# Side-chain variants of a minibinder against ADP-ribosylation factor-like protein 9

## The starting interface

The starting design is a 63-residue minibinder that lays its third strand alongside a strand of its target, ADP-ribosylation factor-like protein 9. All structures are computed, and each binding outcome is a prediction from a modeled interface, not a measurement.

Target sequence: MRPTWKALSHPAWPEEKNKQILVLGLDGAGKTSVLHSLASNRVQHSVAPTQGFHAVCINTEDSQMEFLEIGGSKPFRSYWEMYLSKGLLLIFVVDSADHSRLPEAKKYLHQLIAANPVLPLVVFANKQDLEAAYHITDIHEALALSEVGNDRKMFLFGTYLTKNGSEIPSTMQDAKDLIAQLAADVQ

Starting binder: GIFMRDGKLFASLEDKTPKEIERDQEELRREYRKIGMEVKIVSLELVDIGRYNAILLIEPAKQ

Folding the sequences together gives this model.
Amino acid sequence: MRPTWKALSHPAWPEEKNKQILVLGLDGAGKTSVLHSLASNRVQHSVAPTQGFHAVCINTEDSQMEFLEIGGSKPFRSYWEMYLSKGLLLIFVVDSADHSRLPEAKKYLHQLIAANPVLPLVVFANKQDLEAAYHITDIHEALALSEVGNDRKMFLFGTYLTKNGSEIPSTMQDAKDLIAQLAADVQ
Amino acid sequence: GIFMRDGKLFASLEDKTPKEIERDQEELRREYRKIGMEVKIVSLELVDIGRYNAILLIEPAKQ
Repeated sequence: MRPTWKALSHPAWPEEKNKQILVLGLDGAGKTSVLHSLASNRVQHSVAPTQGFHAVCINTEDSQMEFLEIGGSKPFRSYWEMYLSKGLLLIFVVDSADHSRLPEAKKYLHQLIAANPVLPLVVFANKQDLEAAYHITDIHEALALSEVGNDRKMFLFGTYLTKNGSEIPSTMQDAKDLIAQLAADVQ
Repeated sequence: GIFMRDGKLFASLEDKTPKEIERDQEELRREYRKIGMEVKIVSLELVDIGRYNAILLIEPAKQ
């Protein structure tokens, strides 16, 4: 029986389980929507980029996990590397339809990869429901993911928006299961 | 291999390069188009340098 995910929003996480799953990506990529989907089985669209930090604590049968979203606009990007040393897993969210900013996303993703060469990486090629969205193999090429060595576990998922309140797509459920497994393996 | 999960049809490709995945996807697209289905890659897992496991979703084509 899979453990039930519970979302807690509070800054005082227990110290013995002080491992963070980082949710990063450029502003407008859909980080908050992805985070809400991971914390619940329901889609919730975000209408504005996150300013600052957003923490959600999720309990599993074996551990407690803190998801930390850091804002994706330039003023907040300097904090991304600062939190990598505390990270259990890096989630990087990309707007698949924002073609002109893919080089910028690539730049920052590779800075994070260079700063922590072993942290497991999950990339969400988000907004796959949009007509302009690149296919996930095109996102793989655009982000130069072929340059990622086999020193770390790496996954790329295509995700998309469904109606608010609907059940999350099966690919997002697969990502939730993977993230829980990766978190359990570390602890 | 072709498998069913949660009422949806999937294909798994194992230990392949991106070019091999695109080629295999196109072969599946040709087969499944005959019965009104589309095939899209929905995930990649890095398993070795330049080599991936891929999951493809096979579902009715949009109208």

Binder Val42, Leu44 and Leu46 form backbone hydrogen bonds with target Gly158, Leu156 and Met154, respectively. Along the same strand, binder Ile41, Ser43 and Glu45 rest against target Ile136, Phe157 and Phe155. Around this pairing, binder Arg5 forms a salt bridge with target Asp174, binder Asp48 and Ile49 meet target Asn150, and binder Tyr52 hydrogen-bonds to target His140.

All edits are to the binder. Each variant is built from and compared with the baseline, the best design up to that point.

## The strand pairing and its flanks

The first variant changes arginine 5 to glycine and glutamate 45 to isoleucine, and predicted binding favors the baseline by a wide margin. Glycine cannot replace the salt bridge to target Asp174, and isoleucine puts a branched, nonpolar group where glutamate meets target Phe155. The variant has no reliable modeled placement, so its contacts are unknown, and neither edit can be singled out.

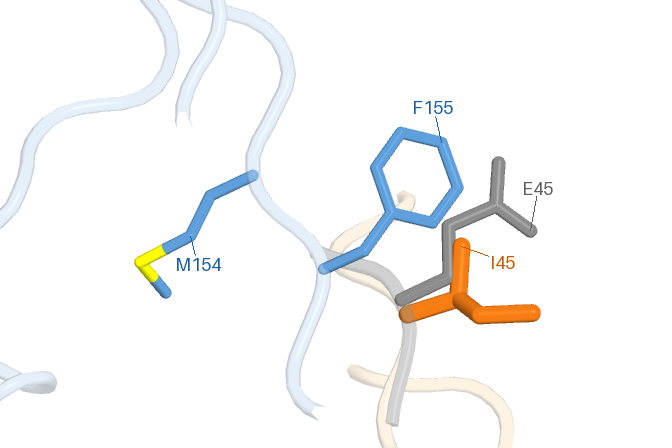
Glutamate 45 to isoleucine near target Met154 and Phe155, with the variant overlaid on the baseline pose, the old side chain gray, the new one orange and target residues blue. In every panel, a dashed line is a polar contact in that particular model; the text follows the consensus of the predictions, so the two can differ.

There is reason to expect that changing proline 18 to methionine makes binding much stronger. Proline, in the first helix, only grazes target His140, whereas methionine lies against both Thr137 and His140. The longer, flexible side chain probably fills space between the binder and this target helix. The variant becomes the baseline.

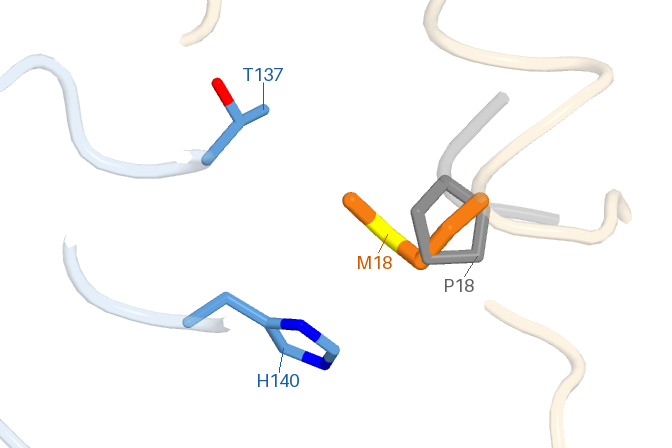
Proline 18 to methionine, with target Thr137 and His140.

Changing aspartate 48 to leucine and tyrosine 52 to threonine is predicted to make the binder far less potent. Leucine, on the third strand, cannot keep aspartate's hydrogen bond to target Asn150. Threonine, on the fourth, loses both the hydrogen bond and the packing that tyrosine provides at target His140. Either loss could account for the result, and the edits are dropped.

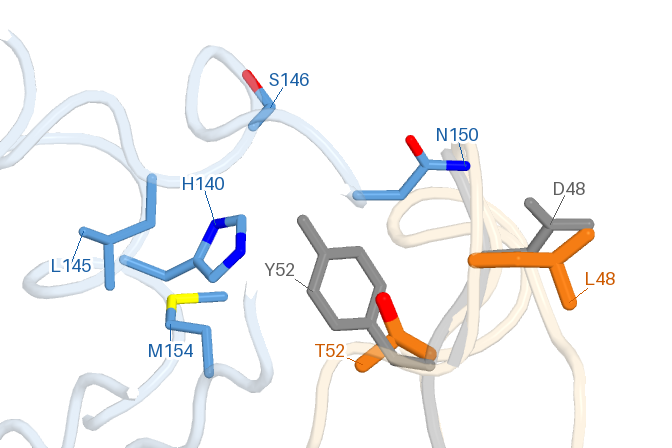
Aspartate 48 to leucine and tyrosine 52 to threonine, with target His140, Asn150 and Met154.

Relative to the baseline, changing leucine 46 to isoleucine and tyrosine 52 to serine lowers predicted affinity. Binder Ile46 keeps the backbone bond and packing with target Met154 and also reaches His140. The short serine, however, makes only marginal contact with that histidine, and binder Ile49 loses its packing against target Asn150. The missing tyrosine is a plausible cause, though it is not isolated. Neither edit is kept.

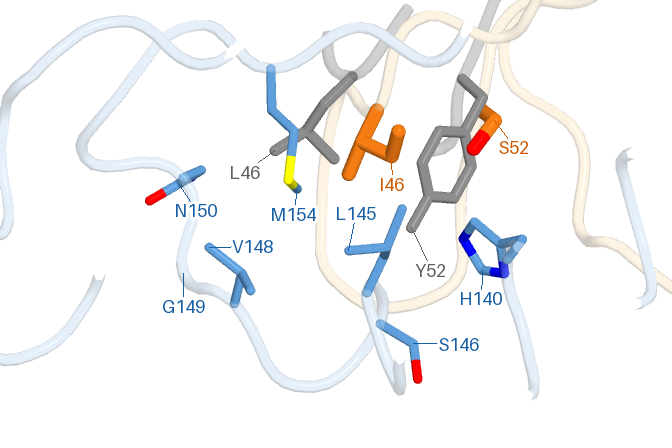
Leucine 46 to isoleucine and tyrosine 52 to serine, with target His140, Asn150 and Met154.

For arginine 5 to leucine with isoleucine 41 to leucine, the predicted advantage lies heavily with the baseline. Binder Leu41 still rests on target Ile136, but the uncharged Leu5 only brushes target Asp174. The lost salt bridge is therefore the likelier explanation.

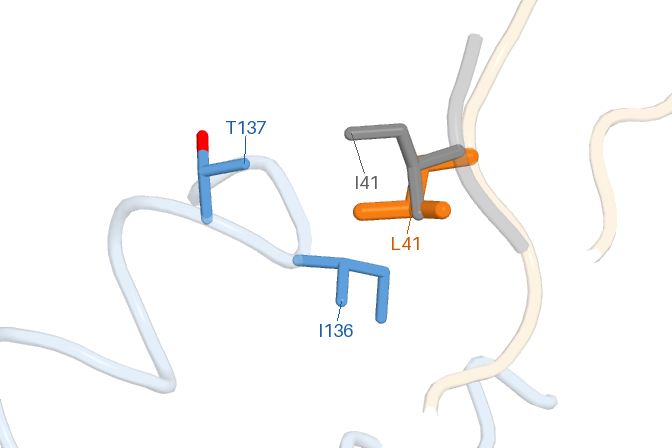
Isoleucine 41 to leucine, with target Ile136 and Thr137.

Changing isoleucine 41 to lysine and aspartate 48 to glutamate is expected to make binding much weaker. Lysine brings a charge to a nonpolar contact with target Ile136, and glutamate may be too long to reproduce the hydrogen bond to target Asn150. Both explanations are tentative because the variant cannot be placed on the target with confidence. The baseline stands.

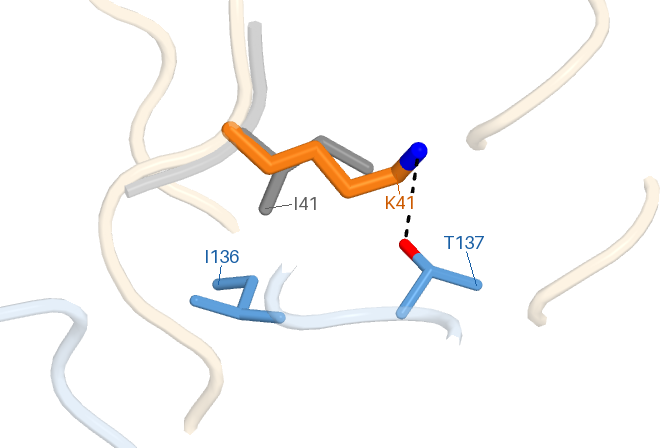
Isoleucine 41 to lysine, with target Ile136 and Thr137.

Changing methionine 18 to tyrosine and glutamate 45 to isoleucine yields a binder modeled as far less potent, and it is set aside. No dependable pose emerges. A rigid ring may fit poorly where methionine meets target Thr137 and His140. However, the isoleucine that replaces glutamate beside target Phe155 also appears in the first variant and could be responsible in both.

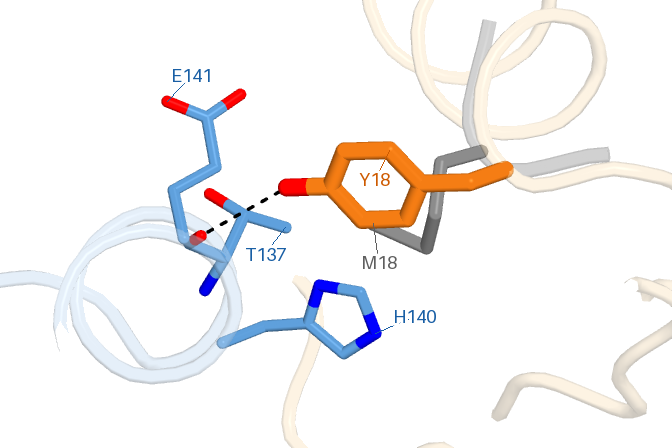
Methionine 18 to tyrosine, with target Thr137, His140 and Glu141.

Changing aspartate 6 to histidine and leucine 46 to aspartate sharply lowers computed affinity. In a binder loop, position 6 gives up a faint contact with target Ser170. Binder Asp46 retains the backbone bond and packing with target Met154, but binder Tyr52 loses its hydrogen bond to target His140. A charge beside methionine may be costly to bury and may disturb its neighbors. Both edits are discarded.

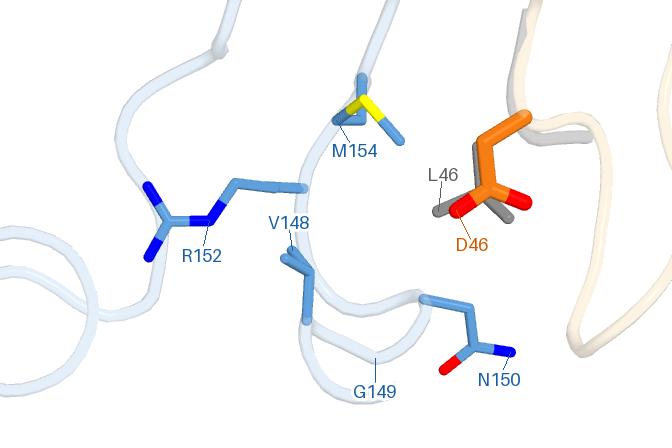
Leucine 46 to aspartate, with target Val148, Asn150, Arg152 and Met154.

Valine 42 to isoleucine with isoleucine 49 to glutamate roughly ties the baseline in predicted binding. Binder Ile42 preserves the backbone bond to target Gly158 and the packing against Thr171. In the binder loop, Glu49 keeps only a trace of the contact with target Asn150, which suggests that this packing contributes little. The baseline is unchanged.

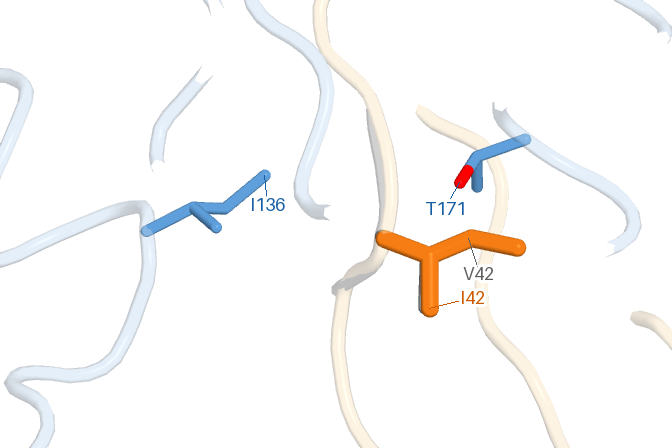
Valine 42 to isoleucine, with target Ile136 and Thr171.

## The rim beside the target helices

There is reason to expect that changing lysine 40 to glutamate and isoleucine 55 to leucine makes binding stronger. Neither original residue holds a steady contact with the target. Glu40, on the binder's third strand, now hydrogen-bonds to target His135, while Leu55, on its fourth, just reaches target Asp174. A carboxylate is a good acceptor for histidine, so the new bond is the likelier contributor, although the edits are not separated. Both pass into the new baseline.

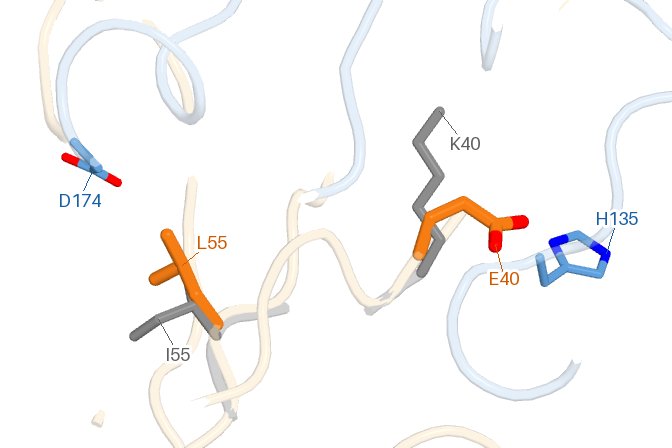
Lysine 40 to glutamate and isoleucine 55 to leucine, with target His135 and Asp174.

Changing glutamate 22 to arginine is predicted to leave the binder about equally potent. This residue in the first helix goes from a glancing contact with target Thr137 to a salt bridge with target Glu141. The charges match, but the cost of shedding water and ordering a long side chain may offset the attraction. The variant is not adopted.

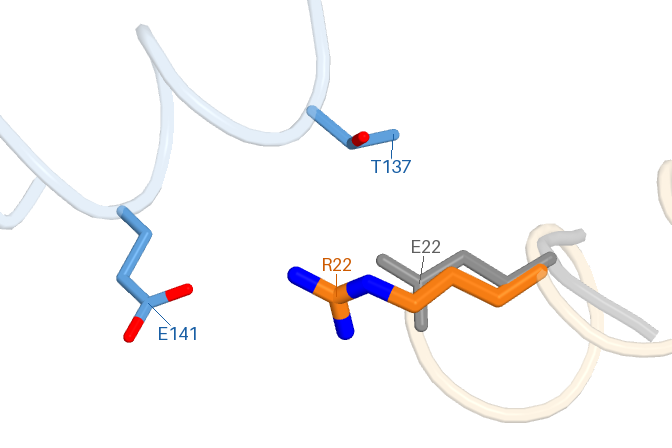
Glutamate 22 to arginine, with target Thr137 and Glu141.

Changing lysine 8 to glutamine keeps predicted affinity near baseline. On the binder's second strand, either side chain only skims target Ser170, so the charge seems to matter little here. Lysine stays.

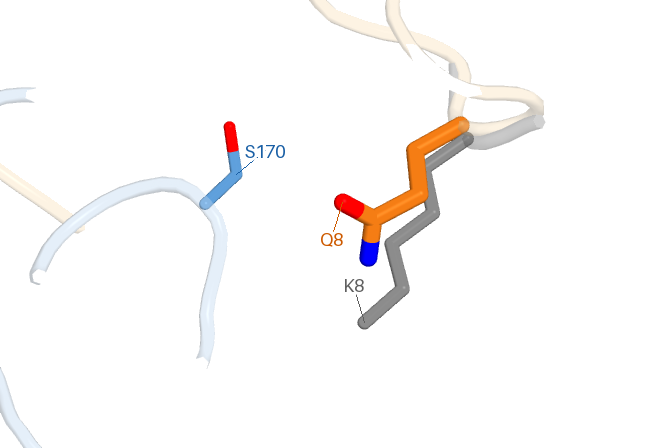
Lysine 8 to glutamine, with target Ser170.

When glutamate 22 to arginine is combined with isoleucine 41 to alanine, the predicted advantage goes to the variant. Binder Arg22 now forms salt bridges with target Asp138 and Glu141, and it both lies against target Thr137 and hydrogen-bonds to its backbone. Binder Ala41 keeps the contact with target Ile136, and binder Glu40 gains packing against target His135. Since arginine alone gives a tie, alanine makes the difference in this pairing, perhaps because a smaller side chain lets the surfaces settle closer. Its effect without arginine is untested. This variant becomes the baseline.

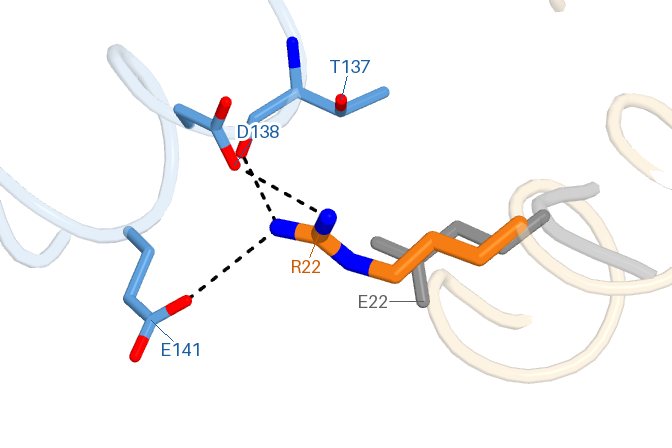
Glutamate 22 to arginine, with target Thr137, Asp138 and Glu141.

## The first and third strands

Changing arginine 5 to asparagine and aspartate 48 to leucine is expected to make binding much weaker. Asparagine, short and neutral, has no lasting target contact in place of the salt bridge to Asp174, and leucine again forfeits the hydrogen bond to target Asn150. Both polar losses may contribute, and the edits are dropped.

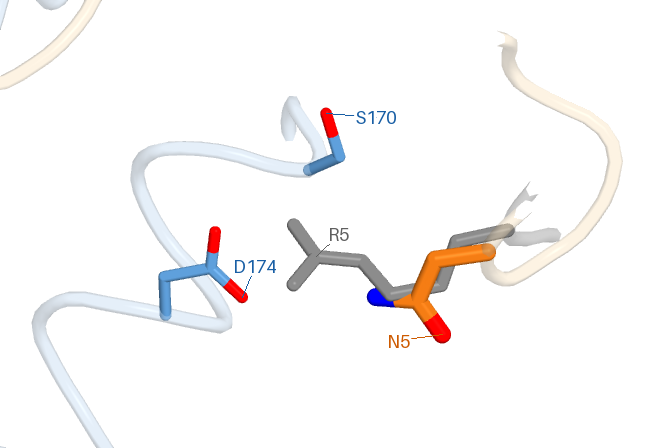
Arginine 5 to asparagine, with target Ser170 and Asp174.

Changing valine 42 to isoleucine on its own leaves modeled potency about the same. The backbone bond to target Gly158 and the packing against Thr171 persist, and the extra carbon appears to add nothing. Valine stays.

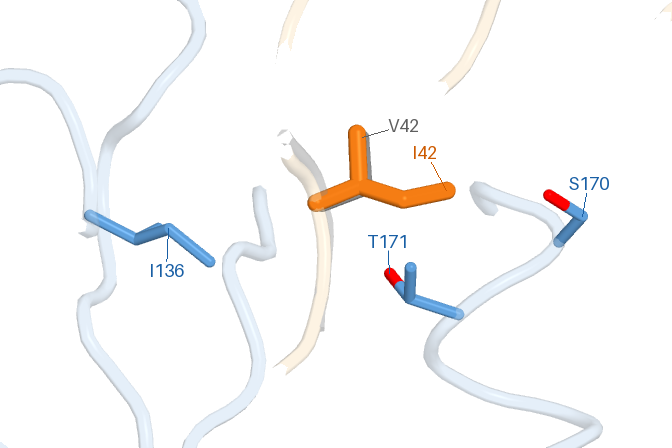
Valine 42 to isoleucine, with target Ile136, Ser170 and Thr171.

Changing serine 43 to alanine holds computed affinity at about baseline. Both small side chains sit against target Phe157, which suggests that the hydroxyl is dispensable. The edit is not carried forward.

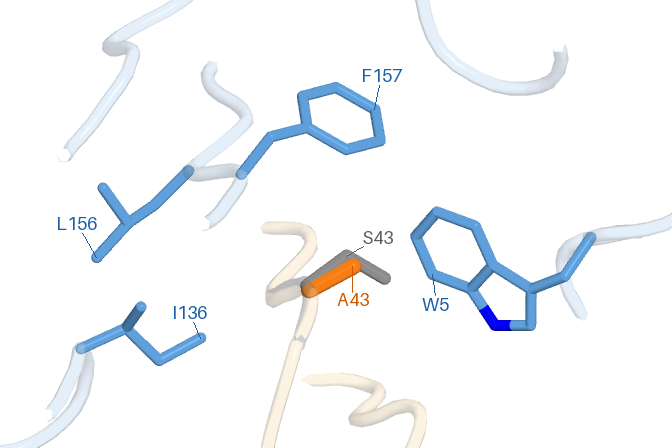
Serine 43 to alanine, with target Trp5, Ile136, Leu156 and Phe157.

For arginine 5 to leucine with glutamate 45 to phenylalanine, predicted binding strongly favors the baseline. Binder Phe45 contacts both target Phe155 and Phe157, where glutamate meets only the former, but binder Leu5 loses the salt bridge to target Asp174. Any benefit from the aromatic packing appears too small to cover that loss.

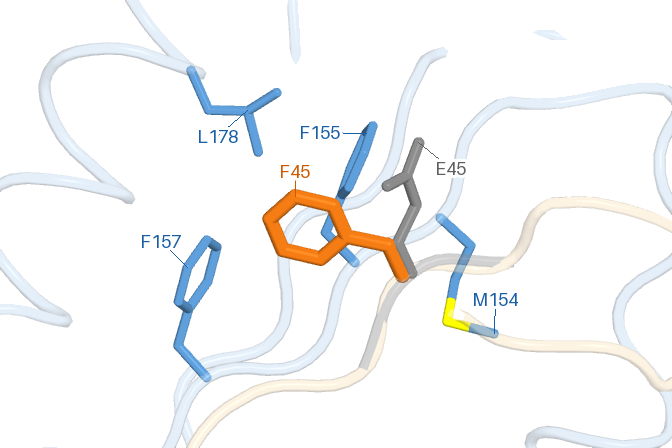
Glutamate 45 to phenylalanine, with target Met154, Phe155, Phe157 and Leu178.

## The whole interface

The best design overall carries proline 18 to methionine, glutamate 22 to arginine, lysine 40 to glutamate, isoleucine 41 to alanine and isoleucine 55 to leucine. Its interface is modeled with confidence, and its predicted binding is far better than that of the starting design.

Final binder: GIFMRDGKLFASLEDKTMKEIRRDQEELRREYRKIGMEVEAVSLELVDIGRYNALLLIEPAKQ

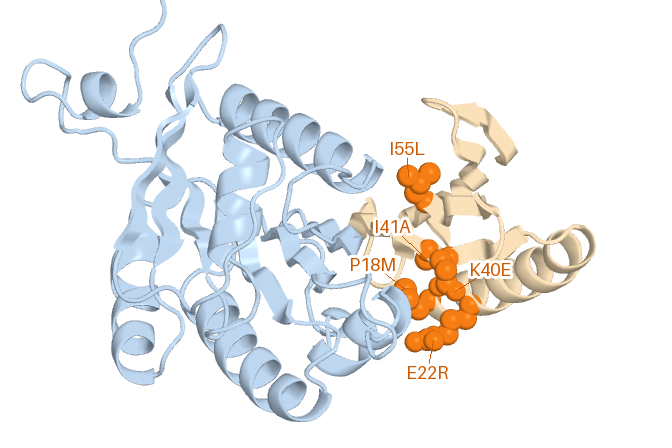
The final complex, with the target pale blue, the binder pale orange and side chains that differ from the start as orange spheres.

The predictions favor a binder whose strand pairs with target Met154, Leu156 and Gly158, with nonpolar side chains at binder positions 42, 44 and 46. Around that strand they favor Arg5 facing target Asp174, Asp48 facing target Asn150 and Tyr52 facing target His140. Every variant that replaces one of these three fares worse, although each also carries a second edit.

The predicted gains cluster along target His135 to Glu141. A flexible, nonpolar methionine at binder position 18 has the clearest support. Arginine at 22 suits the acidic target helix when accompanied by a small alanine at 41, and glutamate at 40, tested only alongside leucine at 55, supplies an acceptor for target His135. Binder positions 8, 42, 43 and 49 tolerate the substitutions tried, without gain.

The predictions argue against trading the polar contacts at binder positions 5, 48 and 52 for side chains that cannot make them. More tentatively, since the evidence comes from paired edits, they disfavor tyrosine at 18, lysine at 41, isoleucine at 45 and aspartate at 46.